Changes to a minibinder against a helix-turn-helix regulator

The surface covered by this binder centred on a target helix with exposed tryptophan and methionine side chains, flanked by neighbouring helices, a positively charged loop and the C-terminal tail. The target was a helix-turn-helix transcriptional regulator from Bacilli, possibly a single domain of the full protein, and the binder was a helical minibinder of 70 residues. All structures and binding effects described here were computed rather than measured.

Target sequence: MVLKKLEKIRKESGKTFQDVANNAGLTKEFYWMIEKGKRKLSYENAVRIALVFGKEPDDIFLESELTKTEFTDGKEIVK

Starting binder sequence: QSEEDRMDRAIIARILKLALRKFRRAPRKHRRNIRLTERLLRGVRAGVPLEEVFPNDSTLEAIGDFAMAQ

The two are predicted to dock like this:
Amino acid sequence: MVLKKLEKIRKESGKTFQDVANNAGLTKEFYWMIEKGKRKLSYENAVRIALVFGKEPDDIFLESELTKTEFTDGKEIVK
Amino acid sequence: QSEEDRMDRAIIARILKLALRKFRRAPRKHRRNIRLTERLLRGVRAGVPLEEVFPNDSTLEAIGDFAMAQ
């Protein structure tokens, strides 16, 4: 599910995926996955993204869109 | 939205290629994931509708997490 509020805020600010990613210390691919709802993100990264737009995480993200930890190498994709 | 689809496809293809590079560092360990990711990349490049290549979010999410783990 696309994060419509985040998409709206980014587009209204005139920023590309790369612009937001660079300012938040993320890759373009990682940020794209966040905005398209393909990936949950840590609260720390939510703060970093919100700061790009001068906002707080609660202004942009639902609690359900956040996670405490990111996935790491070794997770099986197909069983 | 032909232009948005084209941009999404380019980003997805990049994610899949990044994952393949990492999986291929240990190809015996990741044999099934390599085959899966290669099939997905072929579908994306062939213009198969993205909802058919990725019928749900879990596969791309997992591959992307692996590709970007650092």

Each variant was built from, and compared with, the best design up to that point, called the parent sequence.

The first variant had serine in place of Ala69, a binder loop residue that grazed the target's Phe71. Binding was expected to be on par with the parent sequence's, and the change was not kept. Serine found no lasting contact, suggesting that its hydroxyl had no useful partner there.

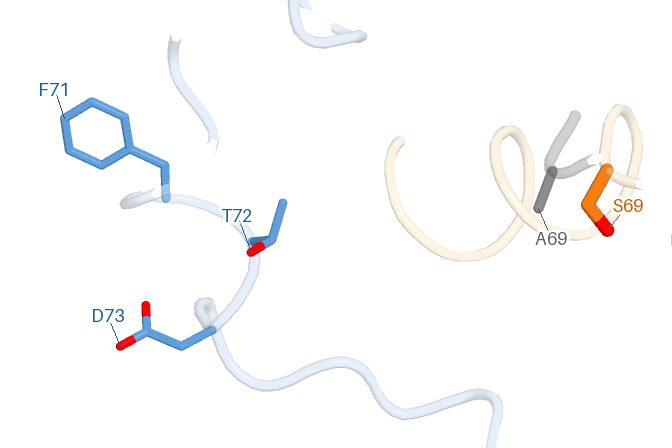
Serine in place of Ala69, with the old side chain in gray, the new one in orange and target residues Phe71, Thr72 and Asp73 in blue. Each close-up shows one of several predicted models, with close polar atoms joined by dashes; the text goes by what most predictions agree on, which may be fewer bonds.

Tyrosine in place of Phe66 changed a residue of the binder's third helix that only brushed the target's Asp73. The predicted effect on binding was neutral, and the parent sequence stood. Tyrosine lightly touched target Ile77, while binder Asn33 gained a hydrogen bond to the backbone of target Val78. Both rings probably lay too near the edge of the interface to matter much.

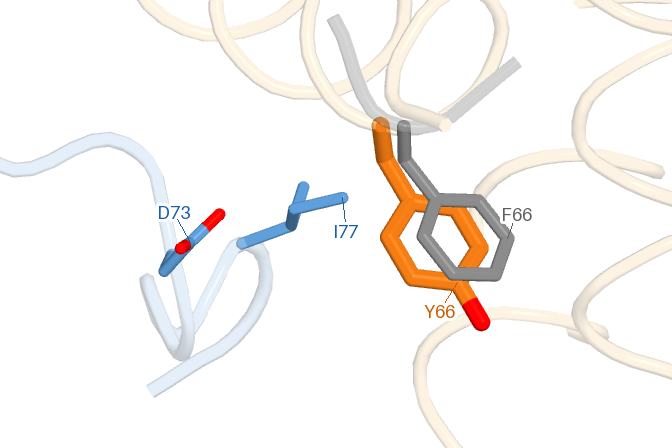
Tyrosine in place of Phe66, with target Asp73 and Ile77.

Methionine in place of Leu60 and isoleucine in place of Asp65 came together in the third helix. The leucine had rested against target Trp32, and the aspartate had formed a salt bridge with target Arg39. The variant showed essentially unchanged binding in the model and was set aside. Met60 skimmed target Met33, Ile65 lay against target Arg39 and Phe71, and binder Ala69 reached target Asp73. New nonpolar contact may have offset what was lost, though the two effects could not be separated.

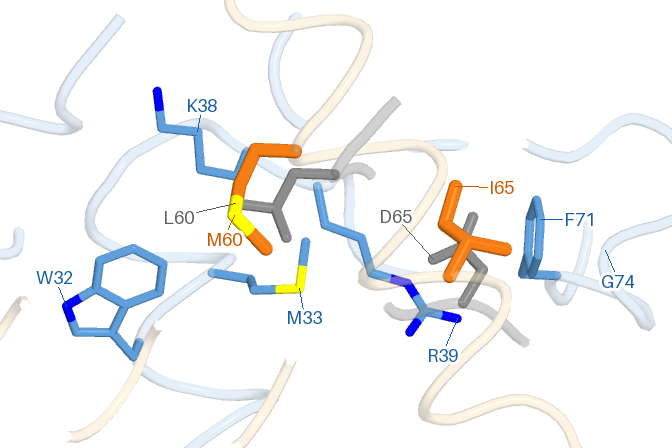
Methionine in place of Leu60 and isoleucine in place of Asp65, with target Trp32, Met33, Arg39 and Phe71.

Lysine in place of Ala69 returned to the loop position that grazed target Phe71. Expected binding was about level with that of the parent sequence, which was retained. Lysine leaned on target Asp73 without forming a salt bridge. As with serine, the position seemed to contribute little.

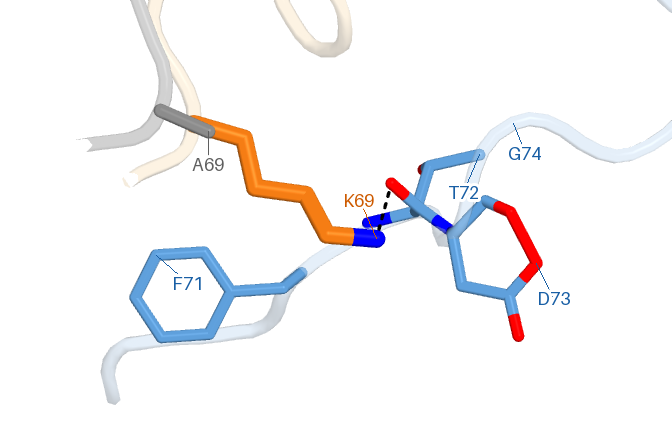
Lysine in place of Ala69, with target Phe71, Thr72, Asp73 and Gly74.

Glutamine in place of Gly64 added a side chain to the third helix, where glycine had made only glancing contact with target Met33 and Arg39. The predicted effect on binding was an improvement, and this variant became the parent sequence. Gln64 hydrogen-bonded to Arg39, and binder Glu61 gained a salt bridge to that arginine and a hydrogen bond to the backbone of target Lys40. Binder Leu60 shifted from target Trp32 to Met33, while binder Glu61 and Met68 lost contact with target Lys38 and Glu29, respectively. The polar network around Arg39 probably accounted for the gain, and replacing a flexible glycine may also have steadied the helix.

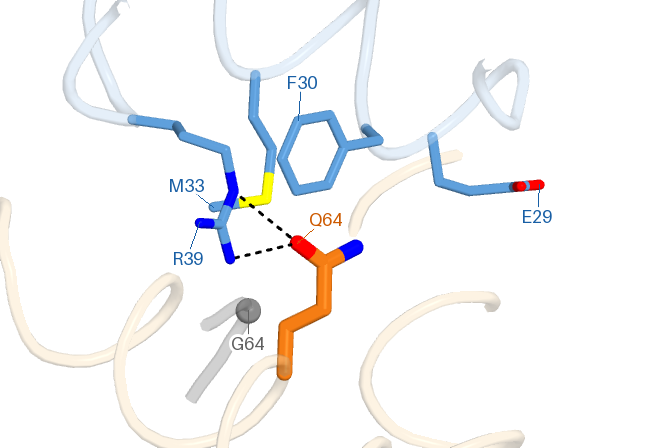
Glutamine in place of Gly64, with target Glu29, Phe30, Met33 and Arg39.

Tyrosine in place of Glu61 changed the third-helix residue that now engaged target Arg39 and the Lys40 backbone. This variant showed far poorer predicted binding and was dropped. No reliable bound arrangement emerged, so contacts could not explain the result, but the large ring may have been hard to fit against the target's loop.

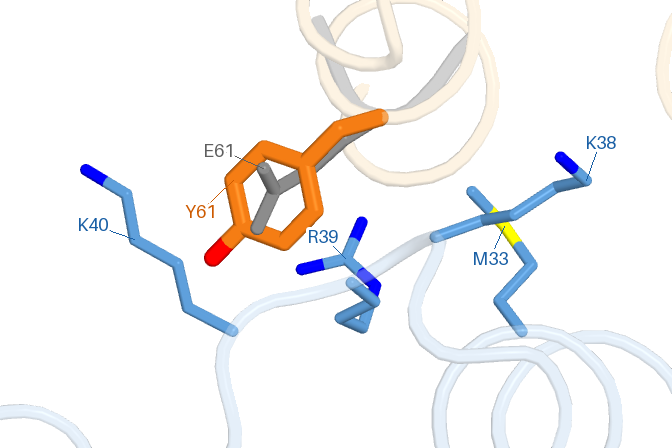
Tyrosine in place of Glu61, overlaid on the parent's pose, with target Met33, Lys38, Arg39 and Lys40.

Glutamate in place of Arg14 reversed a charge in the binder's first helix, where arginine had lain against target Glu29. Binding was expected to be much weaker than the parent sequence's, so arginine stayed. The binder could not be placed with confidence. Repulsion between the new carboxylate and Glu29 was a plausible cause.

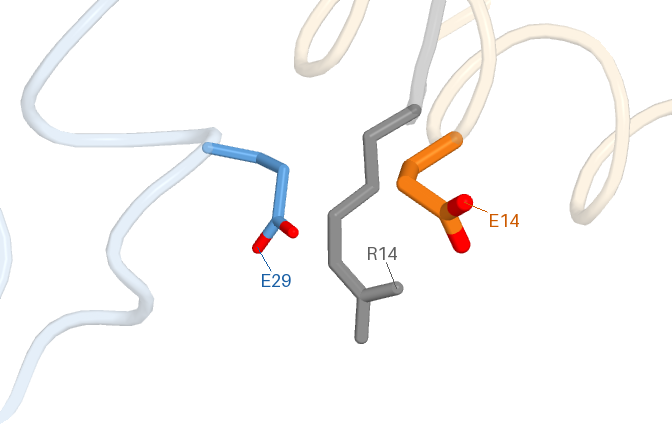
Glutamate in place of Arg14, with target Glu29.

Threonine in place of Ile11 altered a first-helix residue nestled against target Glu29 and Trp32. The computed effect on binding was a large reduction, and the change was discarded. The model settled on no convincing complex. Threonine is branched like isoleucine but smaller and polar, and it probably covered this patch less well.

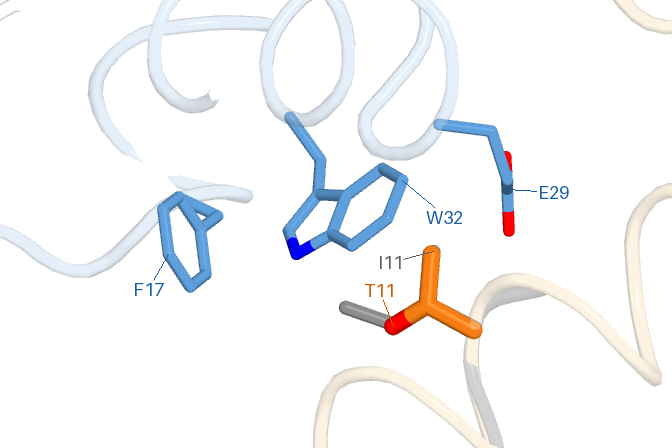
Threonine in place of Ile11, overlaid on the parent's pose, with target Phe17, Glu29 and Trp32.

Alanine in place of Asp8 also lay in the first helix. The aspartate had touched and hydrogen-bonded to target Trp32 and formed a salt bridge with target Lys36. The variant showed much poorer modelled binding and was not kept. Its position on the target was uncertain, but a methyl group can make neither polar interaction, which likely explained the loss.

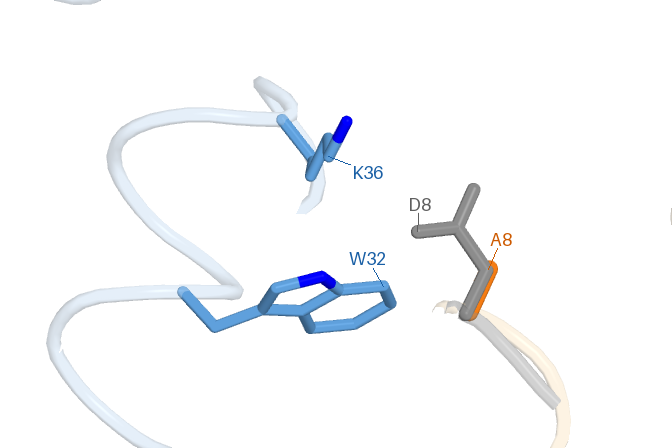
Alanine in place of Asp8, overlaid on the parent's pose, with target Trp32 and Lys36.

Histidine in place of Ile15 changed a first-helix contact with target Glu29 and Met33. Expected binding was far weaker than the parent sequence's, and isoleucine was retained. There was no dependable complex to inspect. A flat, polar ring presumably suited the methionine surface less well than an aliphatic side chain.

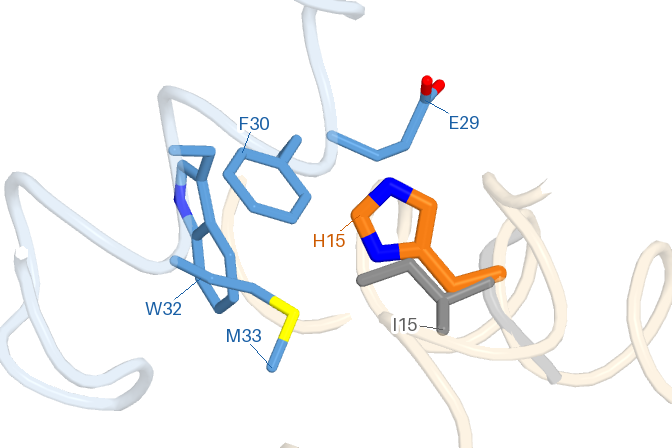
Histidine in place of Ile15, overlaid on the parent's pose, with target Glu29, Phe30, Trp32 and Met33.

Glutamate in place of Met7 involved a first-helix residue that had touched target Phe17 in the starting design but had no consistent contact in the parent sequence. The predicted effect on binding was an improvement, and the change was carried forward alongside Gln64. The binder's Glu7 settled against Phe17. Its methylene groups may have met the ring while its charge stayed in water, though this contact alone did not clearly explain the advantage over methionine.

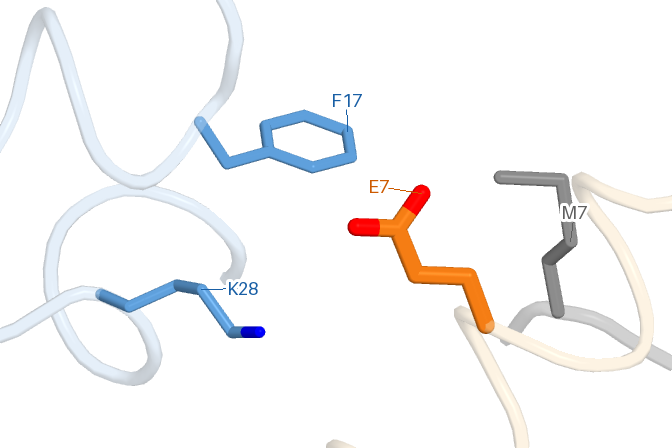
Glutamate in place of Met7, with target Phe17 and Lys28.

Threonine in place of Ile11 was then tried in the new parent sequence, where isoleucine touched target Lys28, Glu29 and Trp32. The variant showed poorer predicted binding and was dropped. Threonine kept only the Trp32 contact. Binder Ile15 also reached Trp32, but binder Glu7 left target Phe17, and binder Asp57 lost its salt bridge to target Lys38. Both threonine results suggested that this position needed isoleucine's larger nonpolar surface.

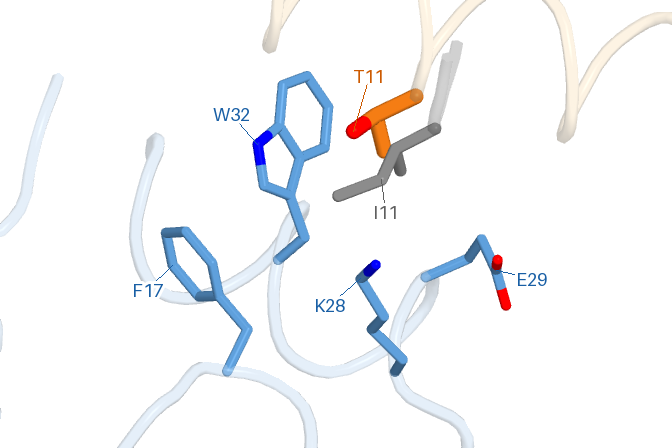
Threonine in place of Ile11, with target Phe17, Lys28, Glu29 and Trp32.

Arginine in place of Gln64 exchanged the side chain that hydrogen-bonded to target Arg39. Binding was expected to be far weaker than the parent sequence's, and glutamine stayed. No trustworthy placement was found. Arginine is a hydrogen-bond donor with a positive charge, so it probably repelled the residue that glutamine had engaged.

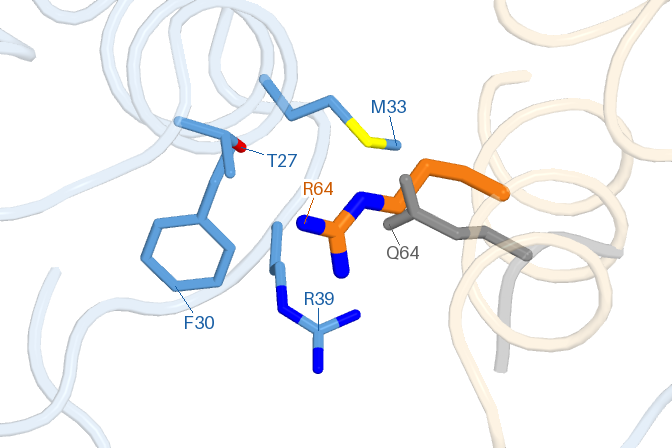
Arginine in place of Gln64, with target Thr27, Phe30, Met33 and Arg39.

Tyrosine in place of Leu36 was paired with glycine in place of Gln64. The leucine, in the binder's second helix, had no persistent target contact, while the glutamine bonded to target Arg39. The computed effect on binding was a reduction, and neither change was kept. Tyr36 found no steady partner, and Gly64 merely brushed target Met33. Binder Glu61 lost its packing and salt bridge with Arg39, and binder Leu60 moved from Met33 back to target Trp32. Binder Ile15 and Asp57 gained contact with target Trp32 and Lys38, respectively. This partial reversal of the earlier rearrangement pointed toward position 64, although a contribution from tyrosine could not be excluded.

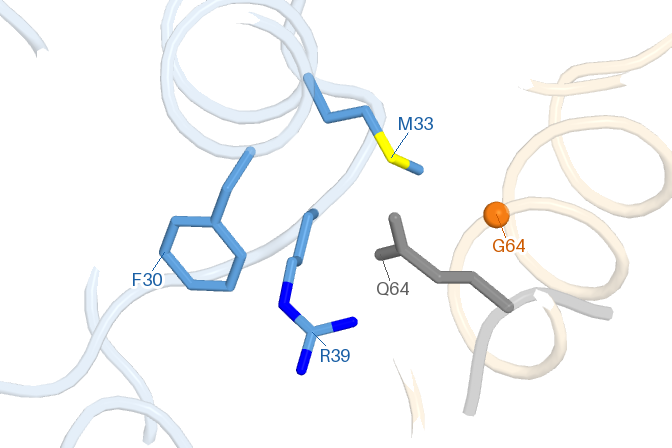
Glycine in place of Gln64, with target Phe30, Met33 and Arg39.

Methionine in place of Gln64 put a nonpolar side chain of similar length where the amide had bonded to target Arg39. The variant showed poorer modelled binding and was set aside. Met64 lay against target Trp32 and Met33. Binder Ile15 and Leu60 lost contact with Met33, and binder Glu61 no longer packed against Arg39, though binder Leu60 and Met68 reached target Lys38 and Glu29, respectively. Hydrophobic contact apparently could not substitute for the hydrogen bond.

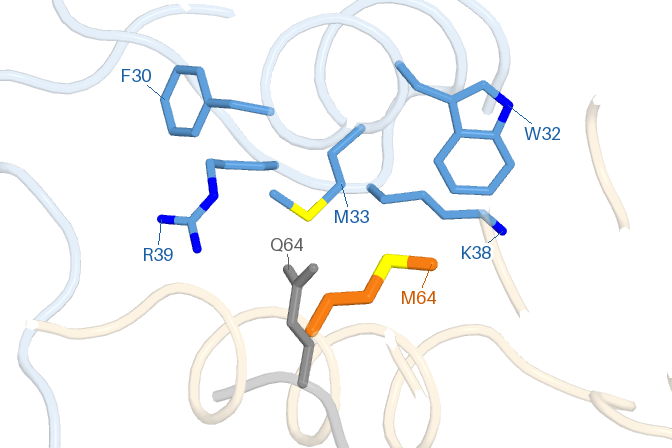
Methionine in place of Gln64, with target Phe30, Trp32, Met33, Lys38 and Arg39.

Lysine in place of Glu4 reversed a charge early in the first helix. The glutamate had sat near the target's like-charged Glu7 and formed a salt bridge with target Lys11. Expected binding was much weaker than the parent sequence's, and the change was rejected. The bound arrangement was unresolved. Attraction to nearby target lysines had probably counted for more than repulsion from the target's glutamate.

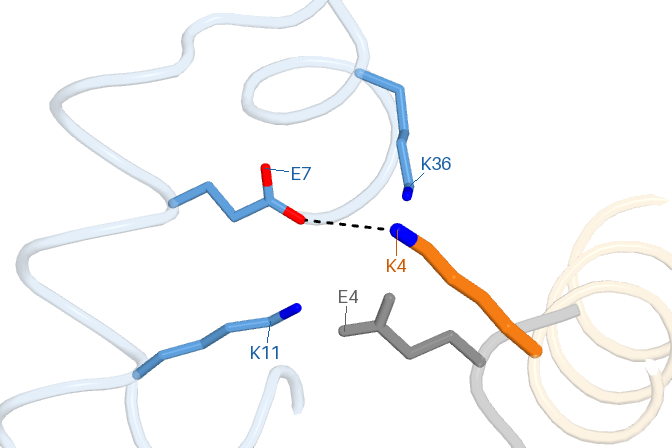
Lysine in place of Glu4, with target Glu7, Lys11 and Lys36.

Threonine in place of Ile11 was combined with tryptophan in place of Ile12. Both first-helix isoleucines had touched target Trp32, and Ile11 also met target Lys28 and Glu29. The predicted effect on binding was a large reduction, so the parent sequence stood. No credible complex was obtained. Threonine alone had cost less in this same parent, suggesting that tryptophan added to the penalty, perhaps by crowding Trp32.

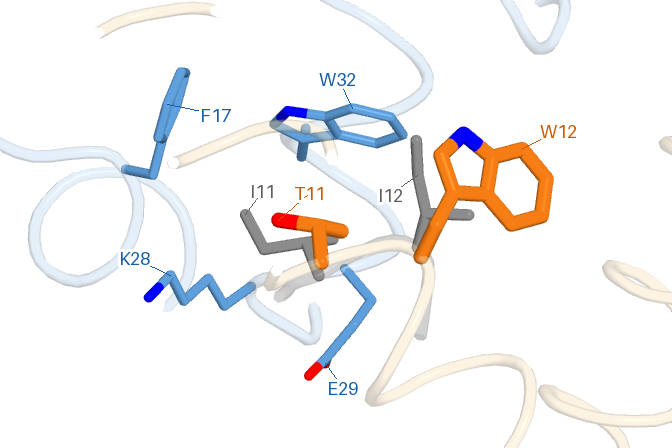
Threonine in place of Ile11 and tryptophan in place of Ile12, with target Phe17, Lys28, Glu29 and Trp32.

Glycine in place of Ala19 came with alanine in place of Glu61. Ala19, in the first helix, had no regular target contact, whereas Glu61 lay against target Arg39, formed a salt bridge with it and hydrogen-bonded to the backbone of target Lys40. The variant showed better predicted binding, and both changes were kept. Gly19 likewise made no regular contact, Ala61 hydrogen-bonded through its backbone to Arg39, and binder Gln64 and Met68 gained contact with target Phe30. A small residue at position 61 may have let the helix settle closer, which would also fit the tyrosine result, but neither change was tested alone.

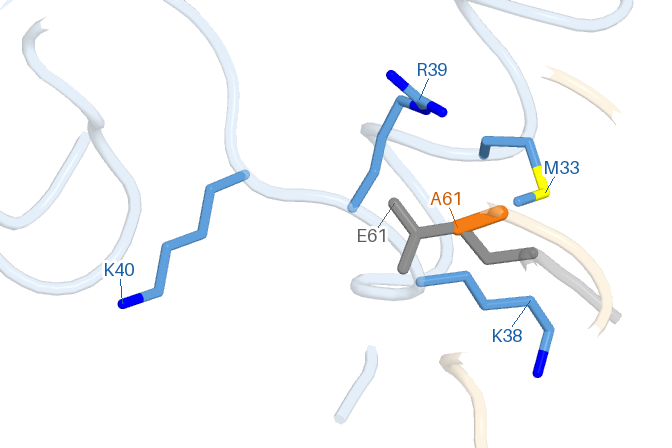
Alanine in place of Glu61, with target Met33, Lys38, Arg39 and Lys40.

That variant was the best overall, carrying glutamate in place of Met7, glycine in place of Ala19, alanine in place of Glu61 and glutamine in place of Gly64. Its predicted binding was far better than the starting design's, with moderate confidence in the modelled interface.

Final binder sequence: QSEEDREDRAIIARILKLGLRKFRRAPRKHRRNIRLTERLLRGVRAGVPLEEVFPNDSTLAAIQDFAMAQ

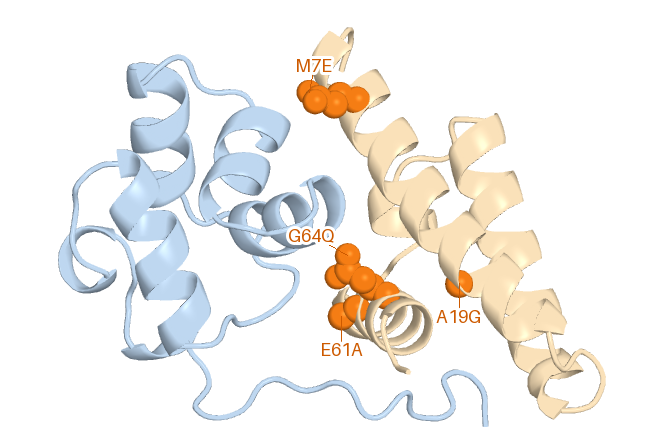
The whole final complex, with the target in pale blue, the binder in pale orange and side chains that differ from the start as orange spheres.

The predictions favored an interface carried by the binder's first and third helices. On the first, they favored isoleucines at positions 11, 12 and 15 over the target patch around Glu29, Trp32 and Met33, with aspartate at 8 bonding to target Trp32 and Lys36. They also preferred glutamate at 4 near the target's lysines, glutamate at 7 against target Phe17, and arginine at 14 beside target Glu29. On the third helix, they favored glutamine at 64 as a neutral hydrogen-bond partner for target Arg39, and a small alanine at 61, at least alongside glycine at 19. Positions 66 and 69, and 60 and 65 as a pair, tolerated the changes tried. The choices to avoid, according to the predictions, were charge reversal at 4 or 14, removal of the carboxylate at 8, polar residues at 11 or 15, a bulky ring at 61 and probably at 12, and glycine, methionine or arginine at 64.